Mutating a nanobody against threonine aldolase

The target is threonine aldolase from Leptotrichia trevisanii, possibly a single domain of it: MLYFTNDYMQGALLAKGRLLGIQFDTLFSDDLYKRIGKHVINLAEKLKNILHQKNYRFYLESPTNQQFIIIKNTKMEELAKNVSFSFWEKYDEKHTVIRLTTSWATTEKDLNELVKLL

The starting binder is this nanobody, numbered sequentially and not by an antibody scheme: QVQLQESGGGLVQAGDSLRLSCAASGRTFSIYAMGWFRQAPGKEREFVAASYFVTNYADSVKGRFTISRNNAKNTVYLQMNSLKPEDTAVYYCVAATRGEVGRPPRPAEVDYWGQGTQVTVSS

Folding the sequences together gives this model.
């Protein structure tokens, strides 16, 4: 199961970030947060570019780590077999808006595997 | 506005089965998930089951309860087998327009609640 959901990022980052901060000195904590932020944004840009290259329609343009795309319901059901994501809203009778989130736990390998499924 | 109407509750003996139904009416286009919560006397509402692209069950009902859905009728069913006295509760039909794939909906993610139907399981 590939995880592209906000739940993992919000809960895990806040809780684990505080625990990591307690366990590391201030310099490592600052550098860690900066590297995590850069990592998330870099992967978000890669995901956005791939979605454009594969001609997915964007529901809205997002400069963040969350990508909102309009997909066919049949494709969404296929993705749901191997990918965890958010269903955001119904677009029409045959299409759904989903949200794909990159988080600090997202790896380039995860993204590469997602690309094979898109 | 969406209206949810439950039916099928009642009084049964431990070990019996019941089937709950819930029909959605009104502006049902935006509903993605339908499901069930329950509330026992003196307790908070707890998740029971939900249906959308995958099904999710509370651990306490896994293997005994089965959720199914008829999208053409905007109706969800809860087949409750091997009922126990601790299943006694008001059962609420719920509907949502958003959520996460692969986990139970949180109460805050529920957009519509039914009136509830009483299920009583006697020893």
């Amino acid at each position: 199961m590939l995880y592209f959901t906000n739940d993992y990022m919000q809960g895990a980052l806040l809780a684990k970030g505080r625990l990591l901060g307690i366990q590391f000195d201030t310099l490592f904590s600052d550098d860690l947060y900066k590297r995590i932020g850069k990592h998330v944004i870099n992967l978000a840009e890669k995901l956005k570019n791939i979605l454009h290259q594969k001609n997915y329609r964007f529901y809205l343009e997002s400069p963040t780590n969350q990508q909102f795309i309009i997909i066919k319901n049949t494709k969404m059901e296929e993705l749901a077999k191997n990918v965890s994501f958010s269903f955001w809203e119904k677009y029409d009778e045959k299409h759904t808006v989903i949200r794909l989130t990159t988080s600090w736990a997202t790896t380039e390998k995860d993204l590469n595997e997602l690309v094979k499924l898109l | 506005q969406v209206q949810l109407q439950e039916s099928g509750g009642g009084l049964v003996q431990a070990g019996d089965s019941l089937r709950l139904s819930c029909a959605a009416s009104g502006r049902t286009f935006s509903i993605y998930a339908m499901g069930w919560f329950r509330q026992a006397p003196g307790k908070e509402r707890e998740f029971v089951a939900a249906s959308y692209f995958v099904t999710n069950y509370a651990d306490s009902v896994k293997g005994r309860f089965t959720i199914s859905r008829n999208n053409a009728k905007n109706t969800v069913y809860l087949q409750m087998n091997s009922l126990k006295p601790e299943d006694t509760a008001v059962y609420y039909c719920v509907a949502a327009t958003r959520g996460e794939v692969g986990r139970p909906p949180r109460p805050a993610e529920v957009d519509y609640w039914g009136q509830g139907t009483q299920v009583t399981v006697s020893s």

Every structure and binding effect described here is a prediction, and nothing has been measured.

1. If the starting binder carried Phe29Gln/Gly99Tyr/Arg103Lys, would its predicted binding get stronger? Its Phe29, in CDR1, only grazes target Lys90. In CDR3, Gly99 makes a backbone-to-backbone hydrogen bond with target Phe87, and Arg103 lies against target Asp7 in a salt bridge. No, predicted binding weakens instead, and the starting design remains the running best. The variant has no reliable placement on the target, so its contacts cannot be read. A tyrosine may be hard to fit where two backbones approach so closely, but the three mutations cannot be judged separately.

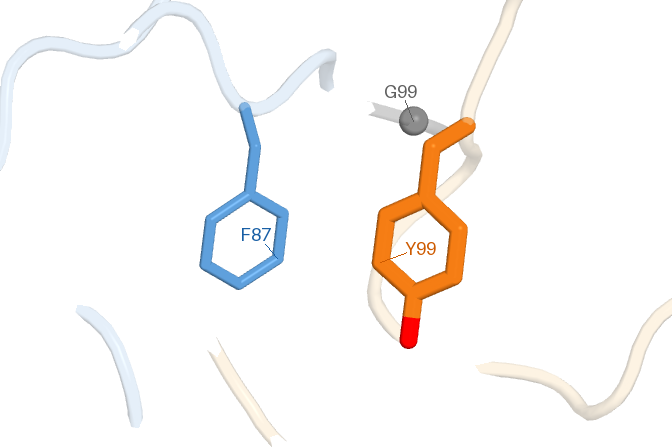
Gly99Tyr is shown beside target Phe87, with the old side chain in gray, the new one in orange and the target's residues in blue. These views use one predicted model apiece and draw its polar contacts as dashes; only those that persist from model to model count as bonds in the text.

2. What would you expect if Phe53Ser were applied to the running best? Binder Phe53, in CDR2, rests on Met76 and Glu77 in a target helix. Expect weaker binding, so the phenylalanine stays. No convincing bound arrangement emerges for the variant. The likely reason is that a small serine cannot cover the helix surface as a broad, flat ring does.

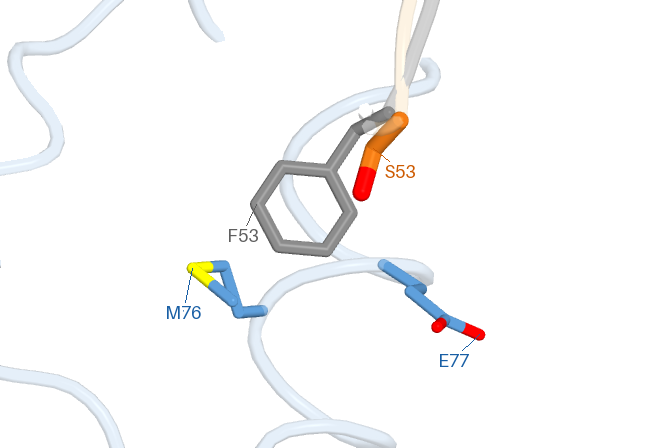
Phe53Ser is shown near target Met76 and Glu77, with the variant overlaid on the earlier design's pose.

3. Does Phe29Ser/Tyr32Asn/Val101Ile weaken or strengthen the binder's predicted grip? In CDR1, Phe29 brushes target Lys90 and Tyr32 leans on target Phe87. In CDR3, Val101 nestles against target Ala80, Phe85 and Phe87, and makes backbone hydrogen bonds with Ser84 and Phe85. The predicted grip is essentially unchanged, and the running best stays as it is. Binder Ser29 has no lasting contact, Asn32 still meets target Phe87, and Ile101 repeats the valine's interactions. Binder Phe53 loses touch with target Glu77. Isoleucine probably fits because it is branched and hydrophobic like valine, and the ring at position 29 seems dispensable, although opposing effects could be cancelling.

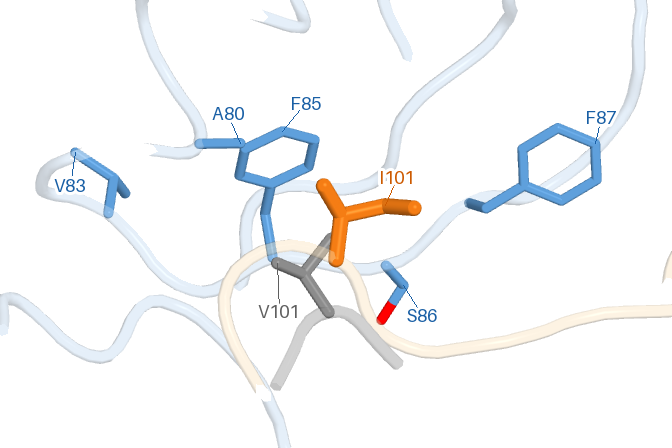
Val101Ile is shown among target Ala80, Val83, Phe85, Ser86 and Phe87.

4. What does Phe29Ile/Phe53Asp/Arg103Lys do to predicted affinity? Binder Phe29 skims target Lys90, Phe53 covers target Met76 and Glu77, and Arg103 pairs with target Asp7. The combination reduces predicted affinity and is not carried forward. The variant cannot be positioned with any certainty. Phe53Asp is a plausible culprit, since it removes the ring, as Phe53Ser did, and puts a negative charge near target Glu77. The other two mutations may contribute as well.

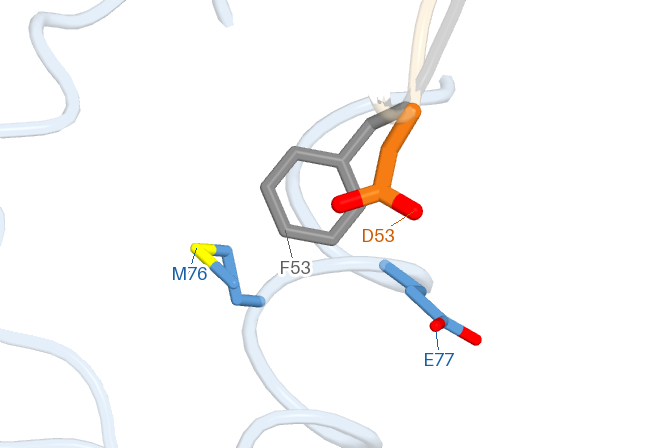
Phe53Asp is shown near target Met76 and Glu77, with the variant overlaid on the earlier design's pose.

5. Is Gly99Asp predicted to be deleterious to binding? Binder Gly99 has no side chain and meets the target strand through a backbone hydrogen bond with Phe87. Yes, the mutation is predicted to be deleterious, and the glycine stays. No dependable complex is obtained. Glycine can approach another backbone closely and adopt angles that other residues find costly, so a side chain here probably crowds the strand or distorts CDR3. That could also explain trial 1.

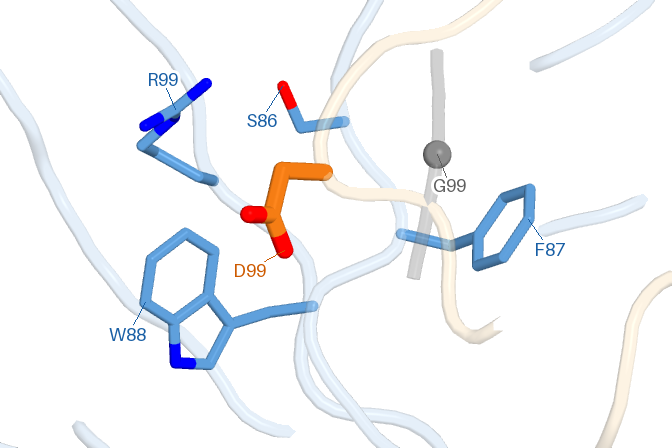
Gly99Asp is shown with target Ser86, Phe87, Trp88 and Arg99, the variant being overlaid on the earlier design's pose.

6. Assume Arg98Tyr/Arg103Lys/Arg106Val were introduced into CDR3. Is binding predicted to drop? Binder Arg98 lies along target Trp88 and hydrogen-bonds to its backbone, while Arg103 and Arg106 form salt bridges with target Asp7. Yes, binding is predicted to drop, and the starting design is still the running best. The variant finds no well-defined position. Valine cannot form a salt bridge, tyrosine may miss the backbone of target Trp88, and lysine keeps the charge but offers less hydrogen bonding than arginine. Any of these could be responsible.

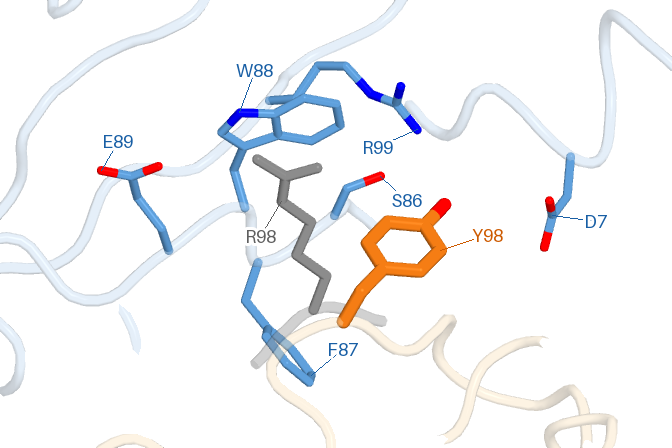
Arg98Tyr is shown with target Asp7, Phe87, Trp88 and Glu89, the variant being overlaid on the earlier design's pose.

7. If the binder carried Tyr32Leu, would its predicted binding get stronger? Tyr32, in CDR1, touches only target Phe87. Yes, predicted binding gets much stronger, and this variant becomes the running best. Binder Leu32 keeps the contact with target Phe87 and also reaches Glu89 and Lys90, while neighboring binder Ala33 now meets Phe87 too. A compact, nonpolar leucine probably lets CDR1 settle closer to the strand, against the aromatic ring and the hydrocarbon parts of the charged side chains. Smaller size alone seems insufficient, since the polar Asn32 of trial 3 gained no such contacts.

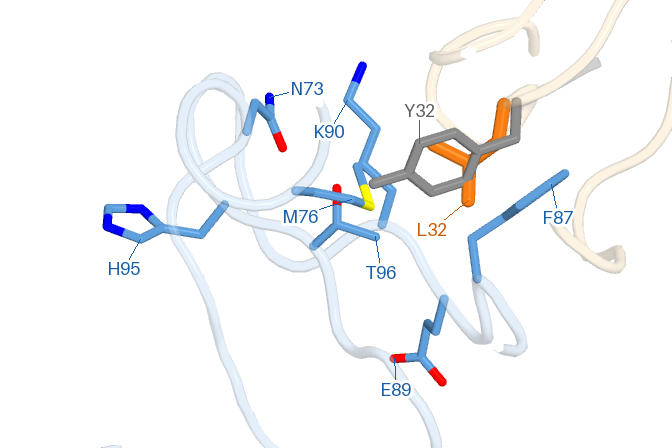
Tyr32Leu is shown with target residues including Phe87, Glu89, Lys90 and Thr96.

8. What would you expect if Ala33Met/Glu100Arg/Arg103Gly were applied to the running best, which now carries Leu32? Binder Ala33 touches target Phe87, and Arg103 forms a salt bridge with target Asp7. Binder Glu100, in CDR3, hydrogen-bonds to target Thr5 and Ser86 and forms a salt bridge with target Arg99, though it lies near the like-charged Asp7. Expect much weaker binding, so none of these mutations is kept. Binder Met33 still touches target Phe87, Arg100 takes up a salt bridge with Asp7, and Gly103 makes no consistent contact. Binder Tyr52 gains a contact with target Met76. The new salt bridge probably just replaces the one lost at position 103, while the glutamate's polar network disappears and a positive charge arrives near target Arg99. The trial does not separate these effects.

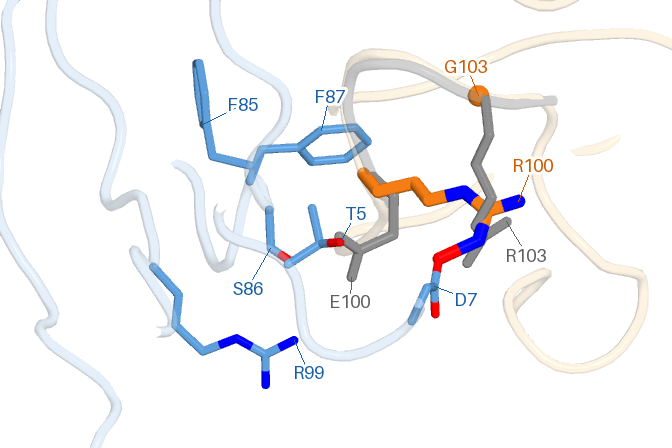
Glu100Arg and Arg103Gly are shown with target residues including Thr5, Asp7, Ser86 and Arg99.

9. Does Tyr52Val/Phe53His/Gly102Lys weaken or strengthen the predicted grip? In the running best, CDR2 places Tyr52 against target Phe87 and Phe53 against target Asn73, Met76 and Glu77, while Gly102 in CDR3 just grazes target Ser84. The combination strengthens the predicted grip, and all three mutations join Leu32 in the new running best. Binder Val52 still touches target Phe87. His53 gives up target Met76 and Glu77 but rests on Asn73 and hydrogen-bonds to it. Lys102 extends to target Met1 and Ser84 and hydrogen-bonds to the backbone of Ala80, although binder Val101 loses its backbone hydrogen bond to Ser84. Histidine plausibly suits the helix by keeping a flat ring while adding a polar partner for asparagine, and lysine reaches surface that glycine cannot. No one mutation can be given the credit.

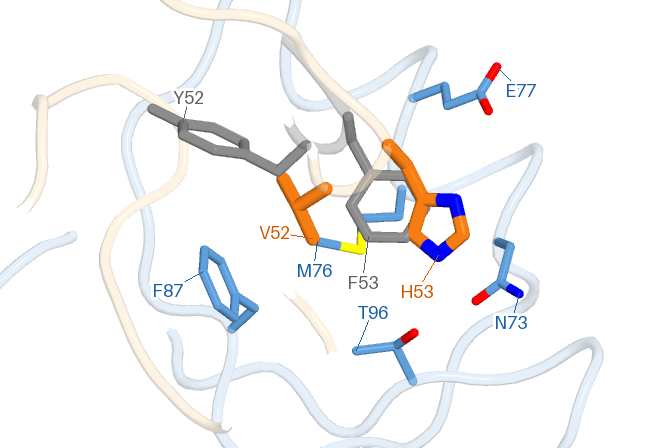
Phe53His and Tyr52Val are shown with target Asn73, Met76, Glu77, Phe87 and Thr96.

10. What does Leu32Val/Gly99Thr/Glu100Gln do to predicted affinity? Binder Leu32 now touches target Phe87, Glu89, Lys90 and Thr96, and Gly99 keeps its backbone bond with Phe87. Binder Glu100 lies against target Asp7 and Ser86, hydrogen-bonds to Thr5 and Ser86, and pairs with Arg99. The combination sharply reduces predicted affinity, leaving the running best unchanged. No trustworthy binding mode is found. Each mutation has a possible cost: valine has less reach than leucine, threonine adds a branched side chain where glycine had none, and glutamine lacks the charge for a salt bridge.

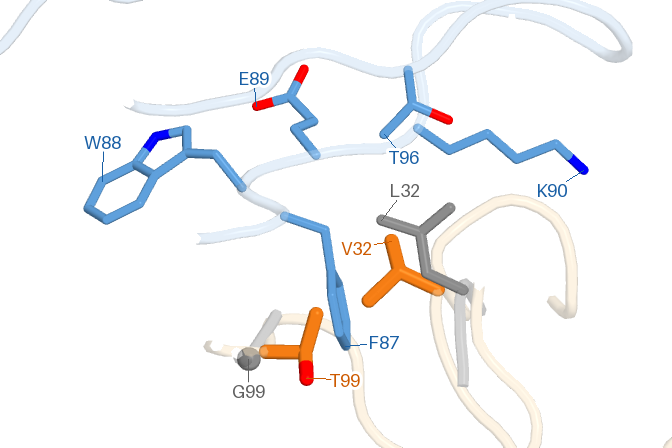
Leu32Val and Gly99Thr are shown with target Phe87, Trp88, Glu89, Lys90 and Thr96, the variant being overlaid on the earlier design's pose.

11. Is Glu100Tyr predicted to be deleterious to binding? Binder Glu100 sits among target Thr5, Asp7, Ser86 and Arg99, held by hydrogen bonds and a salt bridge. Yes, the mutation is predicted to be strongly deleterious, and the glutamate stays. The variant's position on the target is left uncertain. A bulky, neutral ring probably cannot reproduce the way a carboxylate engages both the hydroxyl groups and the arginine. Proximity to target Asp7 appears to be a price worth paying for that network.

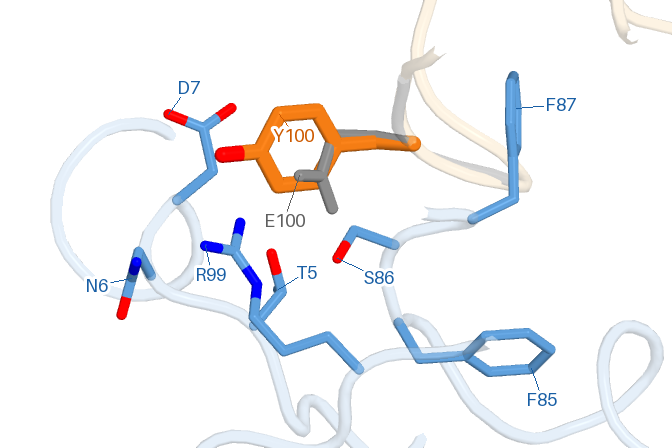
Glu100Tyr is shown with target residues including Thr5, Asp7, Ser86 and Arg99.

12. Assume Gly99Thr/Glu100Leu/Arg103Lys were introduced. Is binding predicted to drop? Binder Gly99 bonds to the backbone of target Phe87, Glu100 links target Thr5, Ser86 and Arg99, and Arg103 pairs with target Asp7. Yes, binding is predicted to drop steeply, and the running best is retained. The variant yields no credible bound structure. Leucine can supply none of the glutamate's polar interactions, and threonine may crowd the strand. Single mutations at positions 99 and 100 have already lowered predicted binding, so this says little about Lys103.

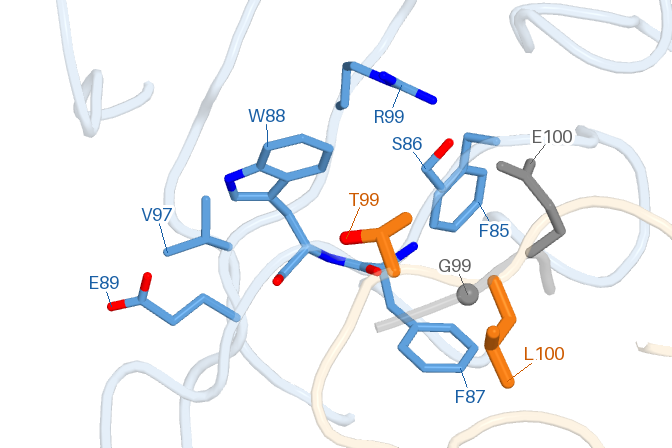
Glu100Leu and Gly99Thr are shown with target residues including Ser86, Phe87 and Arg99, the variant being overlaid on the earlier design's pose.

13. If the binder carried Leu32Ile/Val101Met/Arg103Lys, would its predicted binding get stronger? Binder Leu32 fits against target Phe87, Glu89, Lys90 and Thr96. Val101 touches target Ala80, Ser84 and Phe85 and bonds to the backbone of Phe85, while Arg103 pairs with target Asp7. No, predicted binding weakens greatly, and the mutations are dropped. With no reliable complex to inspect, contacts cannot explain the result. All three mutations preserve chemical character, so shape may be the issue: isoleucine branches closer to the backbone than leucine, methionine is longer than valine, and lysine lacks arginine's flat tip.

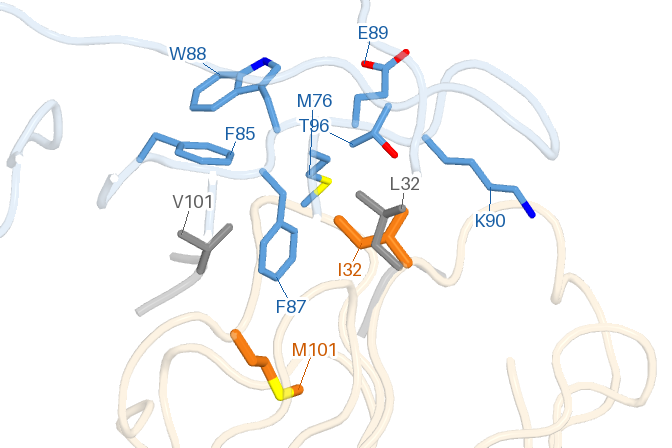
Val101Met and Leu32Ile are shown with target residues including Phe85, Phe87, Glu89 and Lys90, the variant being overlaid on the earlier design's pose.

14. What would you expect if Glu100Asp were applied to the running best? The carboxylate of binder Glu100 reaches target Thr5, Ser86 and Arg99, with Asp7 alongside. Expect much weaker binding, so the glutamate is kept. The variant cannot be placed convincingly. Aspartate has the same charge but is one carbon shorter, and it probably cannot reach the same partners while the neighboring binder residues hold their backbone bonds. This position seems to need length as well as charge.

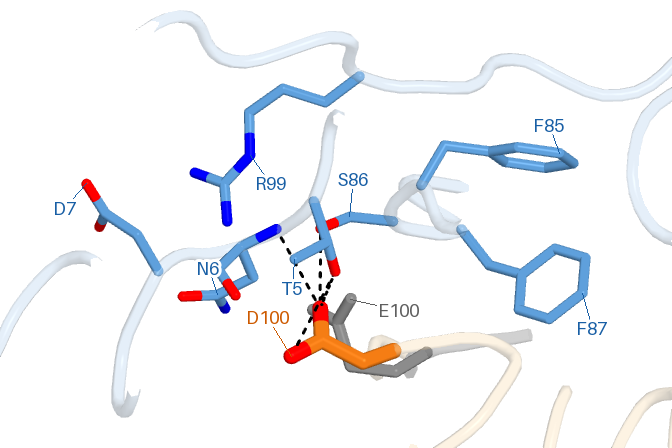
Glu100Asp is shown with target residues including Thr5, Asp7, Ser86 and Arg99.

15. Does His53Lys weaken or strengthen the predicted grip? Binder His53 rests on target Asn73 and hydrogen-bonds to it. The mutation weakens the predicted grip severely, and the histidine stays. No clear binding arrangement emerges. Lysine can donate hydrogen bonds and target Glu77 is nearby, but a flexible chain is probably a poor substitute for a rigid ring. That reading also fits the results with serine and aspartate here.

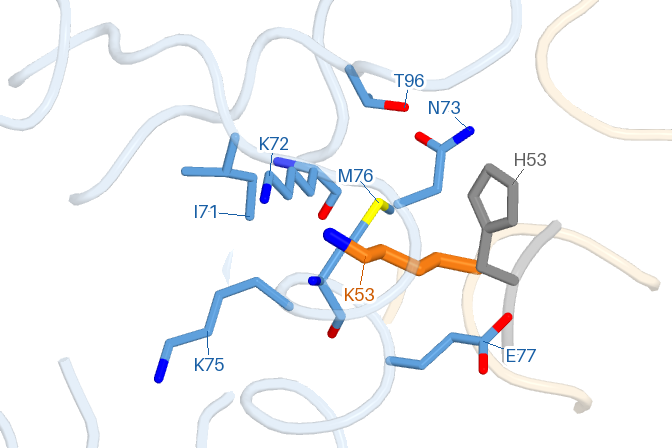
His53Lys is shown with target residues including Asn73, Met76 and Glu77, the variant being overlaid on the earlier design's pose.

The best design overall comes from trial 9 and carries Tyr32Leu/Tyr52Val/Phe53His/Gly102Lys. It is predicted to bind far better than the starting design, although its modelled interface is only moderately certain.

Its sequence is: QVQLQESGGGLVQAGDSLRLSCAASGRTFSILAMGWFRQAPGKEREFVAASVHVTNYADSVKGRFTISRNNAKNTVYLQMNSLKPEDTAVYYCVAATRGEVKRPPRPAEVDYWGQGTQVTVSS

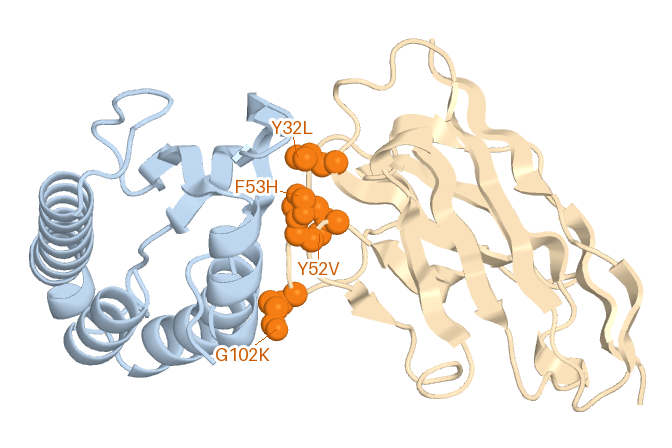
The whole final complex is shown with the target in pale blue, the binder in pale orange and the side chains that differ from the start as orange spheres.

Against this target, the predictions favor a binder whose CDR3 runs along the stretch from Phe85 to Trp88. That means glycine at binder position 99 for close backbone pairing, and a branched hydrophobic residue at 101, where valine serves and isoleucine seems tolerated. Position 100 calls for glutamate, with the charge and length to join target Thr5, Ser86 and Arg99. Arginines at binder positions 98 and 103 engage target Trp88 and Asp7 and are prudent to keep, though neither was mutated alone.

Around this core, the predictions favor nonpolar contact with target Phe87, above all from leucine at binder position 32, supported by Ala33 and Val52. They also favor a ring at binder position 53 against the target helix. Histidine there, together with Val52 and a Lys102 that reaches the backbone of target Ala80, gives the best predicted result.

The predictions argue against adding a side chain at binder position 99, losing the ring at 53, or shortening, neutralizing or reversing the charge of Glu100. Even chemically similar replacements deserve caution, because this surface appears to select for shape and reach as well as charge.